Researcher: The target is the ribosomal silencing factor RsfS from Bacillota, and the binder is a nanobody. Both are numbered sequentially along the chain.
Target sequence: MLTPREIADTAVKTLDAKQAKDIKLLHTTDLTVLADYFIICTATSSTHVKTLTDEVDKALSELGEPPLRREGYRGGGWILLDFGCVIVHIFQQDMREFYNLEHLWSDAEEISLSALPGPTA
Starting nanobody sequence: QVKLEESGGGLVQAGRSLRLSCAASEHFGNIPEMGWFRQAPGKERESVAVIEGFYGSTSYADSVKGRFTISRDNAKKTLYLQMNSLKPEDTAVYYCAAESPLMGGYYSWGQGTQVTVSS

Modelled complex:
Amino acid sequence: MLTPREIADTAVKTLDAKQAKDIKLLHTTDLTVLADYFIICTATSSTHVKTLTDEVDKALSELGEPPLRREGYRGGGWILLDFGCVIVHIFQQDMREFYNLEHLWSDAEEISLSALPGPTA
Amino acid sequence: QVKLEESGGGLVQAGRSLRLSCAASEHFGNIPEMGWFRQAPGKERESVAVIEGFYGSTSYADSVKGRFTISRDNAKKTLYLQMNSLKPEDTAVYYCAAESPLMGGYYSWGQGTQVTVSS
């Protein structure tokens, strides 16, 4: 059973490996009861949104941490993966800019991605 | 988290109209879906009309198409349901709902307003 941080790290590494853009990892434990981590990233097309979603689902499912649910929004430009204490948002650019979820977390600690351990950790 | 409060329900004769209002505590612009739902006695809660935040598109239950119109006024933070040509089968508690952008698929709900349509 992975910790919330290990789930988040695996999701980020998978997204990066599959060419997601502008990946942000936000530590939200002290700001909300909804999750410990939120991950937000940009896909280049609705097909890429689906591919990123499928790859993150697959990577974590293979480690015994399948998502609790997936939510798709109209038009295919936004999918959410809910792992319980980790929420992953995958957007096309225009939907990311419109919804601007990051401003809701302006007080959250953004974790530097350059310091993340590899997926085999 | 959006706080929602419905108004405008009541007793009305079949064929007449009502307009429901839903006041929100916060701005509507970042909400993926808002809408009106209803629950008749002995039935499950059902979607009546929804409006999508990004595209602004609306959708309606088949039973109300052509009779009901959903709209919103972002400046007033208010969602509306215009209900025309009311039928007894429209009798229900009507709920305003807003989808959480953070969790997706989870909704904040108002307390509901009763609409009763007499024949």
């Amino acid at each position: 059973m992975l910790t919330p941080r290990e789930i988040a790290d695996t999701a980020v590494k998978t997204l990066d490996a599959k060419q997601a853009k502008d990946i942000k990892l936000l530590h939200t434990t002290d700001l909300t009861v909804l999750a410990d981590y939120f991950i937000i990233c940009t896909a280049t097309s609705s097909t890429h949104v689906k591919t990123l979603t499928d790859e993150v689902d697959k990577a974590l499912s293979e480690l015994g941490e399948p998502p609790l649910r997936r939510e798709g929004y109209r038009g295919g430009g936004w999918i959410l993966l809910d792992f319980g204490c980790v929420i992953v948002h995958i957007f096309q650019q225009d939907m990311r800019e419109f919804y601007n979820l990051e401003h809701l977390w302006s007080d959250a600690e953004e974790i530097s991605l350059s310091a993340l351990p590899g997926p085999t950790a | 988290q959006v706080k929602l409060e419905e108004s405008g329900g009541g007793l009305v004769q079949a064929g007449r109209s009502l307009r429901l209002s839903c006041a929100a505590s916060e701005h509507f612009g970042n909400i993926p879906e808002m809408g009106w739902f209803r629950q008749a006695p002995g039935k499950e809660r059902e979607s009546v009309a929804v409006i999508e935040g990004f595209y602004g598109s609306t959708s309606y239950a088949d039973s109300v198409k052509g009779r009901f119109t959903i709209s919103r006024d972002n400046a007033k933070k208010t969602l509306y349901l215009q209900m025309n040509s009311l039928k007894p089968e429209d009798t229900a508690v009507y709920y305003c709902a807003a989808e959480s952008p953070l969790m997706g698929g989870y909704y904040s709900w108002g307390q509901g307003t009763q609409v009763t349509v007499s024949s």
All structures and effects discussed here are computed by a structure prediction model, and real binding may differ. The first design is S59F + E99Y, in CDR2 and CDR3. How does it compare with the start?

Modeller: It is predicted to be deleterious, so the start remains the best design so far. S59 has no lasting contact with the target, while E99 lies against Y73 in a target loop. With both replacements, the model no longer places the nanobody with confidence. Losing the negative charge at 99 may contribute, but the pair can't be separated.

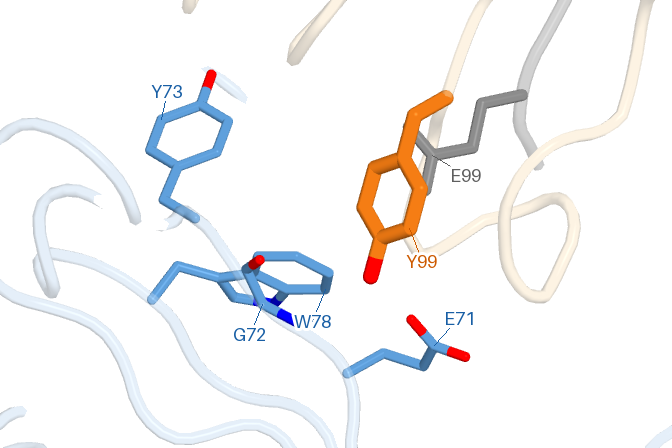
E99Y, with the old side chain in gray, the new one in orange and target residues E71, G72, Y73 and W78 in blue. These views use one predicted model apiece and draw its polar contacts as dashes; the description keeps to bonds found in a majority of the models.

Researcher: Next is G105K alone, in CDR3 of the starting design. What does a long, charged side chain do there?

Modeller: It makes the nanobody less likely to bind, by the model. G105 only grazes R69 and E71 on the target's strands and Y73 in the loop. K105 has no reliably placed contacts at all. A plausible reason is that a bulky positive side chain is unwelcome so close to R69, which is also positive. The start stays in place.

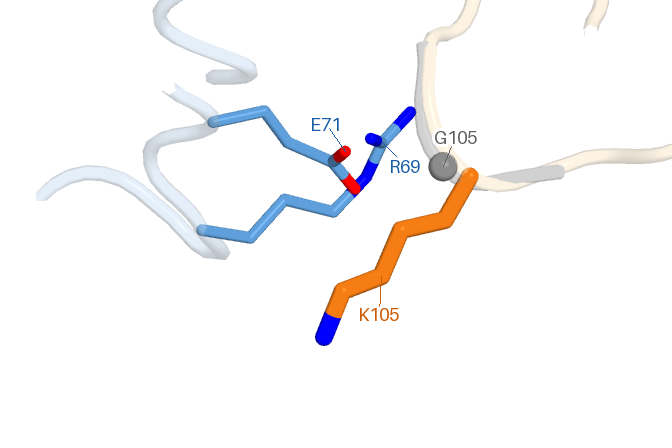
G105K beside target residues R69 and E71.

Researcher: The next design pairs P32L in CDR1 with G104P in CDR3, again on the start. What happens?

Modeller: The modelled interaction gets weaker, and neither replacement is kept. P32 rests on Y73 and on W78, a strand residue of the target. G104 has no side chain to offer, but its backbone hydrogen-bonds to R69. The model settles on no dependable placement for L32 or P104. Proline's ring restricts the backbone, which could disturb that hydrogen bond, though L32 may matter just as much.

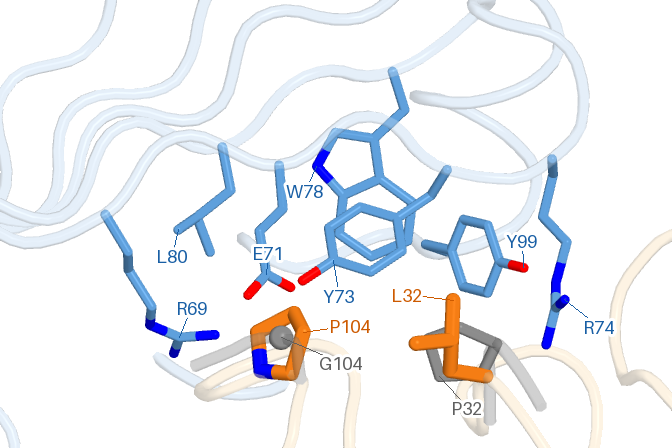
P32L and G104P, with target residues R69, E71, Y73, R74, W78, L80 and Y99.

Researcher: Now F54L + P101M, which changes one hydrophobic residue in CDR2 and one in CDR3. Does the start tolerate them?

Modeller: This design is predicted to be deleterious, and the start is still the best design so far. F54 sits against the target helix that carries D94, M95, F98 and Y99, and its backbone hydrogen-bonds to Y99. P101 touches the target's L101. Neither new side chain is confidently positioned. Leucine is hydrophobic but has no aromatic ring, which may cost contact with F98 and Y99; the part played by P101M is unknown.

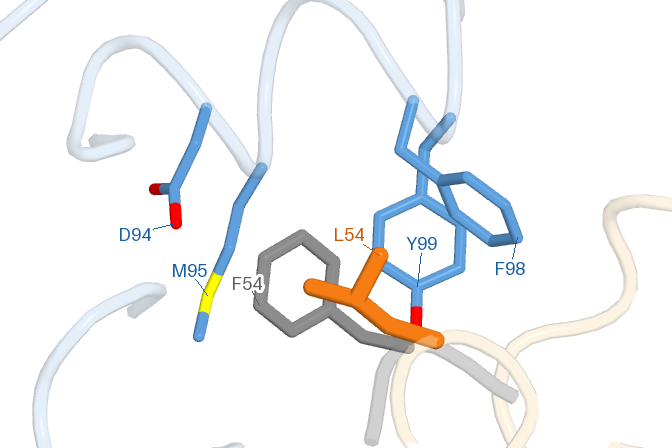
F54L at the target helix, with D94, M95, F98 and Y99.

Researcher: Position 99 comes up again in S59G + E99L, made on the start. How does leucine fare there?

Modeller: By the model, the nanobody is less likely to bind. The old contact is the same one, E99 against the target's Y73, and S59 again starts without a steady partner. The predicted interface is not trustworthy once both have changed. Leucine, like tyrosine before it, removes the negative charge, which is one possible reason. S59G clouds the comparison, and the start is retained.

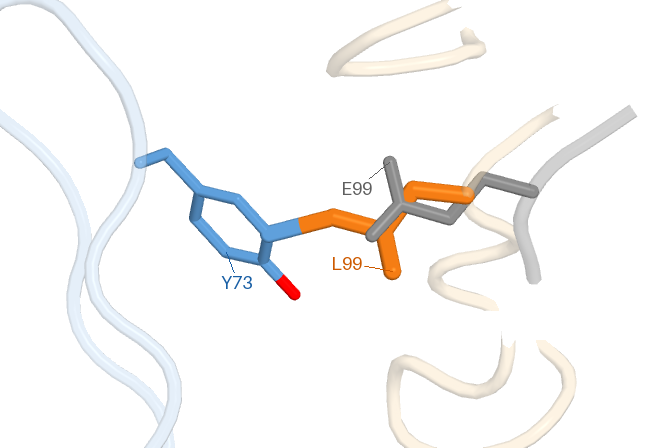
E99L and target residue Y73.

Researcher: The next design on the start is E33R + F54W. One reverses a charge in CDR1, and the other enlarges an aromatic side chain in CDR2. What is the outcome?

Modeller: The modelled interaction weakens, so neither is carried forward. E33 lies just within reach of R74 in the target's loop, and F54 covers the helix at D94, M95, F98 and Y99. The model gives no firm position to either R33 or W54. Arginine would put a second positive charge near R74, a likely source of repulsion, but the larger ring at 54 could also be at fault.

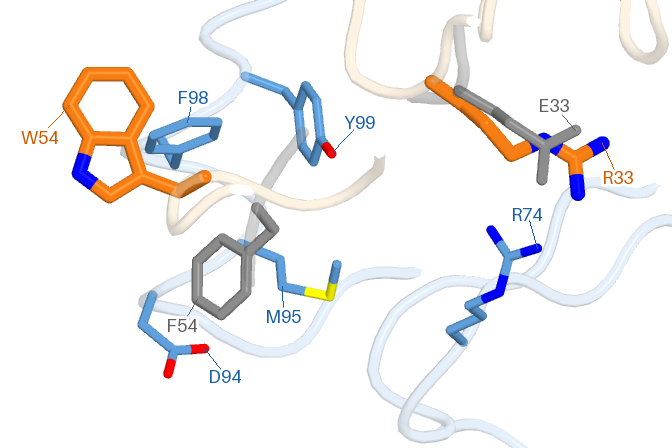
E33R and F54W laid onto the earlier design's pose, with target residues R74, D94, M95, F98 and Y99.

Researcher: P32W is tested alone on the start. Does a large aromatic side chain suit this CDR1 position?

Modeller: It is predicted to be deleterious. P32 already packs against two aromatic target residues, Y73 and W78, yet W32 leaves the model without a confident interface. Since nothing else changes, the loss belongs to this replacement. Tryptophan is much larger than proline and may simply not fit. The start remains the best design so far.

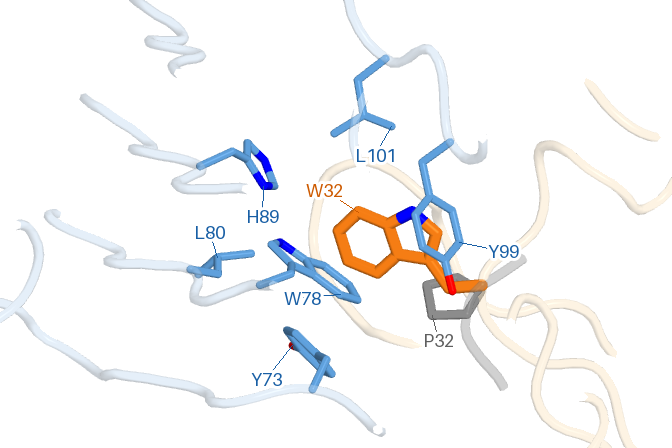
P32W near target residues Y73, W78, L80, H89, Y99 and L101.

Researcher: The next design on the start is S59D + G104L, in CDR2 and CDR3. What does the model make of it?

Modeller: It is predicted to be strongly beneficial and becomes the best design so far. L104 keeps the backbone hydrogen bond to R69 and adds packing on E71, W78 and L80 of the target's strands. D59, like S59, has no steady contact. Around them, P32 and G53 gain backbone hydrogen bonds to Y73, and E52 gains a hydrogen bond to it too. E99 lets go of Y73, and M103 loses its backbone bond to R69. A hydrophobic side chain against W78 and L80 is the likeliest gain, though D59 isn't tested separately.

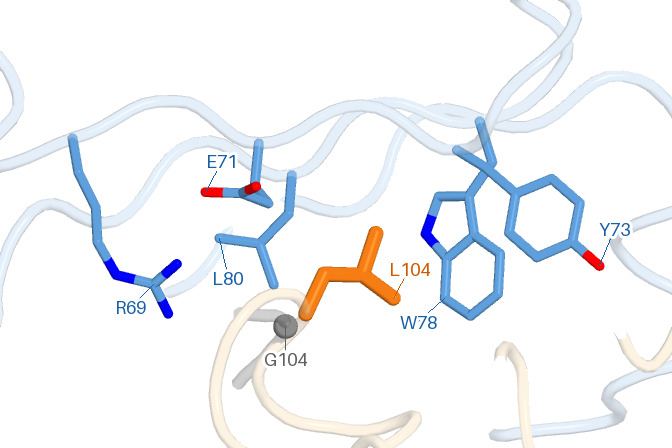
G104L with target residues R69, E71, Y73, W78 and L80.

Researcher: On that new best design, N30I in CDR1 is combined with G53P in CDR2. Where does this leave the interface?

Modeller: The nanobody becomes more likely to bind, by the model, and both replacements are kept. N30 touches the target's Y99; I30 touches Y99 and the target's L104. G53 gives up its backbone hydrogen bond to Y73, but P53 packs on F98 and Y99. S57 now reaches R74 and Y106 hydrogen-bonds to R69, while P32 and F54 lose backbone hydrogen bonds. More nonpolar surface against the helix may outweigh those losses, but the two replacements share the credit.

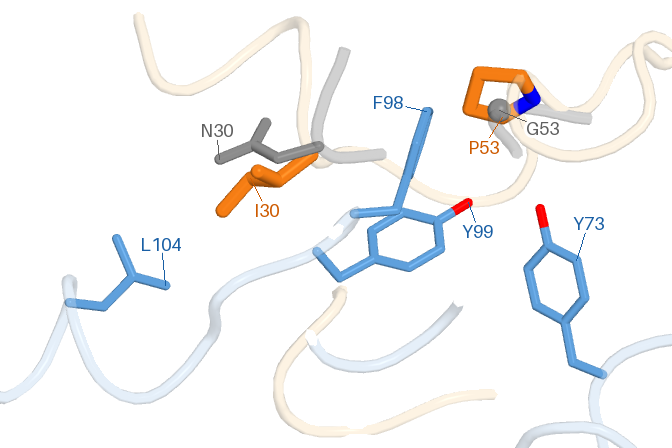
N30I and G53P, with target residues Y73, F98, Y99 and L104.

Researcher: The next design puts F54L + L102N on this improved version. L102 is in CDR3. What changes?

Modeller: The modelled interaction gets much weaker, and the best design so far is unchanged. L102 fills a hydrophobic pocket formed by L34, F38, L104 and W105 of the target, and its backbone hydrogen-bonds to H89. F54 still covers Y73, D94, M95 and F98. Neither L54 nor N102 is placed reliably. Polar asparagine is a poor match for such a greasy pocket, which may explain much of the drop, but F54L could add to it.

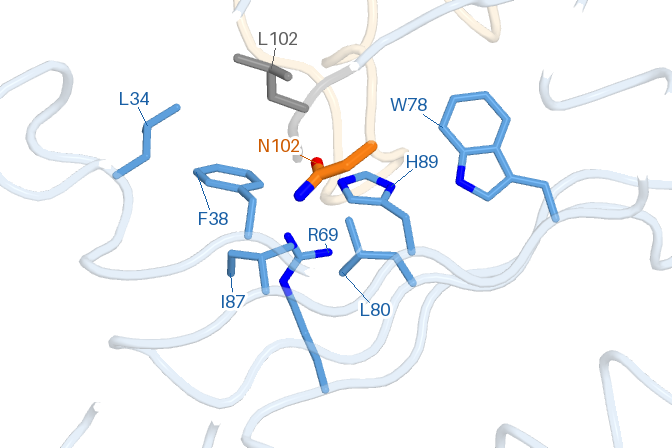
L102N laid onto the earlier design's pose, with target residues L34, F38, R69, W78, L80, I87 and H89.

Researcher: Position 32 returns with P32A alone, on the same best design. What does a smaller side chain do?

Modeller: It is predicted to be deleterious, although the local contacts look healthy. A32 still packs on Y73 and W78, and even gains a backbone hydrogen bond to Y73. Elsewhere, H27 and I30 lose the target's L104 and L102 loses F38, while P101 and L102 pick up the target's L101. These exchanges don't clearly explain the result. P32 is kept.

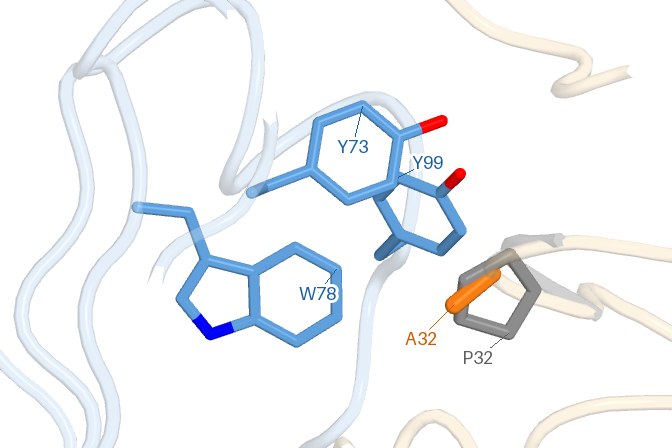
P32A with target residues Y73, W78 and Y99.

Researcher: Now F54Q + D59L, both in CDR2. Can a polar side chain stand in for the phenylalanine?

Modeller: Not according to the prediction, which is strongly deleterious. F54 packs on Y73, D94, M95 and F98, whereas Q54 keeps only F98. P53 loses F98 and Y99, and Y55 loses R74. L59 merely brushes R74, and the binder's L104 gains Y73. Glutamine's polar, non-aromatic side chain is probably a weak substitute on this surface, though D59L changes at the same time. The best design so far stands.

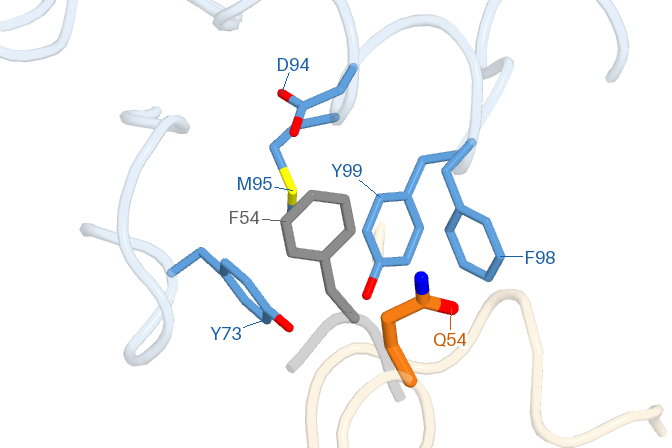
F54Q with target residues Y73, D94, M95, F98 and Y99.

Researcher: Next is L104Y + G105L, two neighbours in CDR3 of the best design so far. How do they do?

Modeller: By the model, this design is far less likely to bind. The binder's L104 packs on E71, W78 and L80 and makes a backbone hydrogen bond to R69, with G105 just touching R69 and E71. Neither arrangement survives in a form the model is sure of. Two larger side chains in a row may be too much for the space, and the design can't show which one does more harm. Both are dropped.

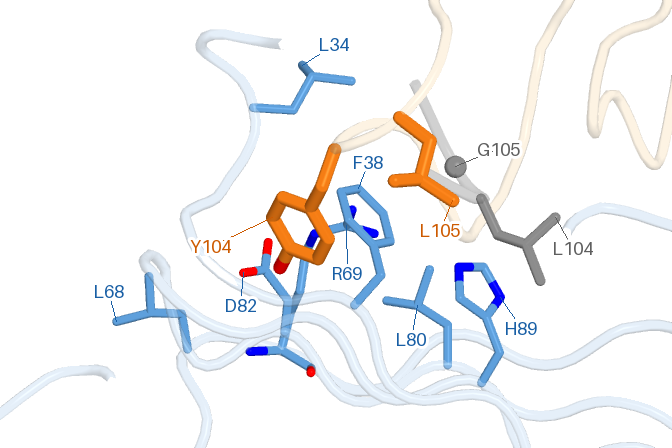
L104Y and G105L laid onto the earlier design's pose, with target residues L34, F38, L68, R69, L80, D82 and H89.

Researcher: F28K is a single replacement in CDR1 of the best design so far. F28 has no steady target contact, so does it matter?

Modeller: It does: it is predicted to be beneficial, and K28 joins the best design so far. The contacts offer little explanation. K28 only skims the target's L104, I30 gains F98, H27 and I30 lose the target's L104, and P32 loses Y73. Lysine is more at ease in water than phenylalanine, which might help at a position with so little to grip, but that is a tentative reading.

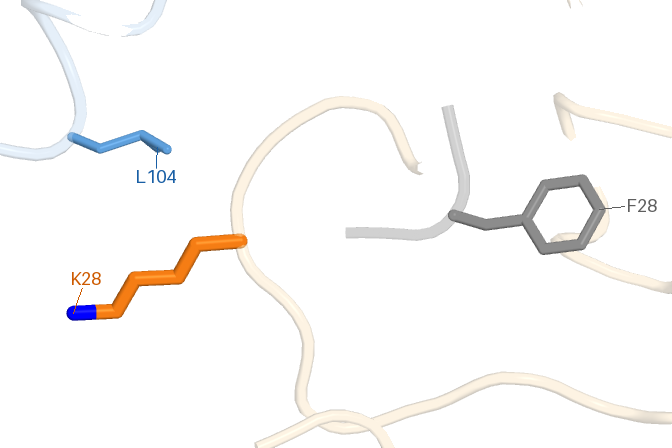
F28K near target residue L104, with the old binder laid onto the new pose.

Researcher: The next design adds S57G + L102K to that version. What becomes of the CDR3 pocket?

Modeller: The modelled interaction is much weaker, so neither replacement stays. S57 packs on R74, and L102 sits among L34, F38, L104 and W105 with its backbone bonded to H89. After the change, no contact at either position can be relied on. Placing lysine's charge in a hydrophobic pocket is a probable cost; losing the serine side chain may be another.

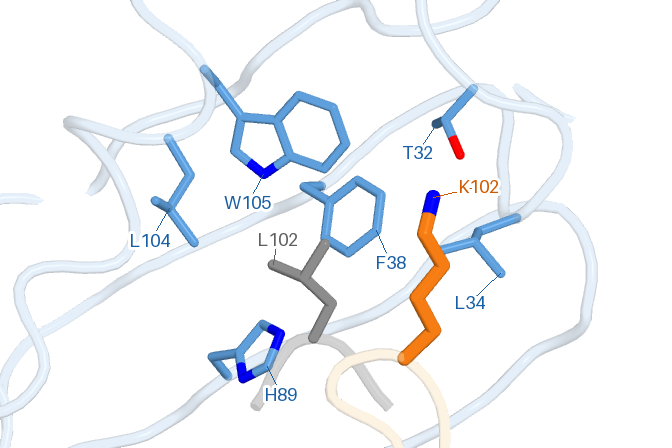
L102K laid onto the earlier design's pose, with target residues T32, L34, F38, H89, L104 and W105.

Researcher: V50Y + P53F brings two aromatic side chains into CDR2 of the best design so far. Do they add useful contact?

Modeller: They are predicted to be strongly deleterious, despite some new contact. Y50 packs on R74, which V50 only grazes. But F53 merely skims Y73, F98 and Y99 where P53 packs on F98, and both Y55 and S57 lose R74. P32 and F54 each gain a backbone hydrogen bond to Y73. The added bulk may push neighbouring residues out of place, with the two replacements inseparable. P53 and V50 remain.

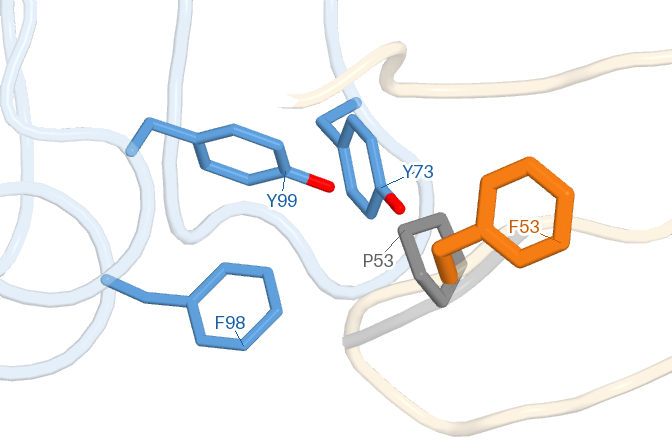
P53F with target residues Y73, F98 and Y99.

Researcher: G105S is tested alone on the best design so far. What does a small polar side chain do at this position?

Modeller: It is predicted to be neutral. S105 packs on E71 and hydrogen-bonds to it, and M103 regains a backbone hydrogen bond to R69. Serine is small enough to be accepted here, yet the extra polar contacts bring no predicted gain. G105 is kept.

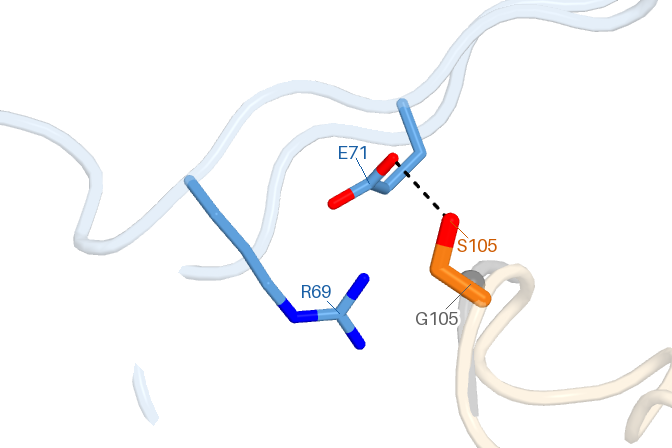
G105S with target residues R69 and E71.

Researcher: That was the last design. Which sequence is best overall, and what does it contain?

Modeller: The best is the version with F28K, N30I, G53P, S59D and G104L, predicted to be far better than the start.
Final nanobody sequence: QVKLEESGGGLVQAGRSLRLSCAASEHKGIIPEMGWFRQAPGKERESVAVIEPFYGSTDYADSVKGRFTISRDNAKKTLYLQMNSLKPEDTAVYYCAAESPLMLGYYSWGQGTQVTVSS

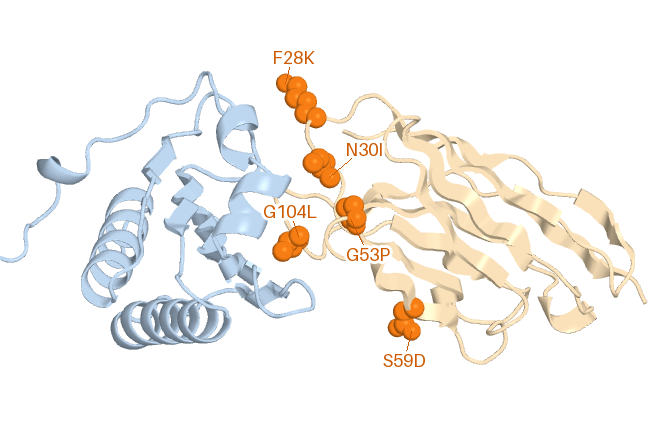
The whole final complex, with the target in pale blue, the nanobody in pale orange and the side chains that differ from the start as orange spheres.

Researcher: What does this target want from a binder?

Modeller: The predictions favor a hydrophobic core with well-placed polar contacts at its edge. At 102, they favor leucine in the pocket of L34, F38, L104 and W105; asparagine and lysine both fare badly, though each arrives with another replacement. At 54, phenylalanine is the best choice seen against Y73 and the helix, while leucine, tryptophan and glutamine all appear in weaker designs, never alone.

At 104, leucine suits W78 and L80, with credit shared with D59; proline and tyrosine appear in losing pairs. Isoleucine at 30 and proline at 53 are favored together beside F98 and Y99, and phenylalanine at 53 is part of a poor pair. Proline at 32 has the clearest support, since tryptophan and alanine each lose when tested alone.

Around R74, the model favors keeping E33, which forms a salt bridge with it in the final design, along with the packing of Y55 and S57. E52 and Y106 add hydrogen bonds to Y73 and R69. At 105, small is safest: serine is neutral, while lysine alone is harmful.

What the predictions advise against is polar or charged side chains in the 102 pocket, extra bulk at 32 or 105, and positive charge near R69 or R74. Contact alone is not a reliable guide: P32A keeps its contacts and loses, while F28K gains almost none and helps.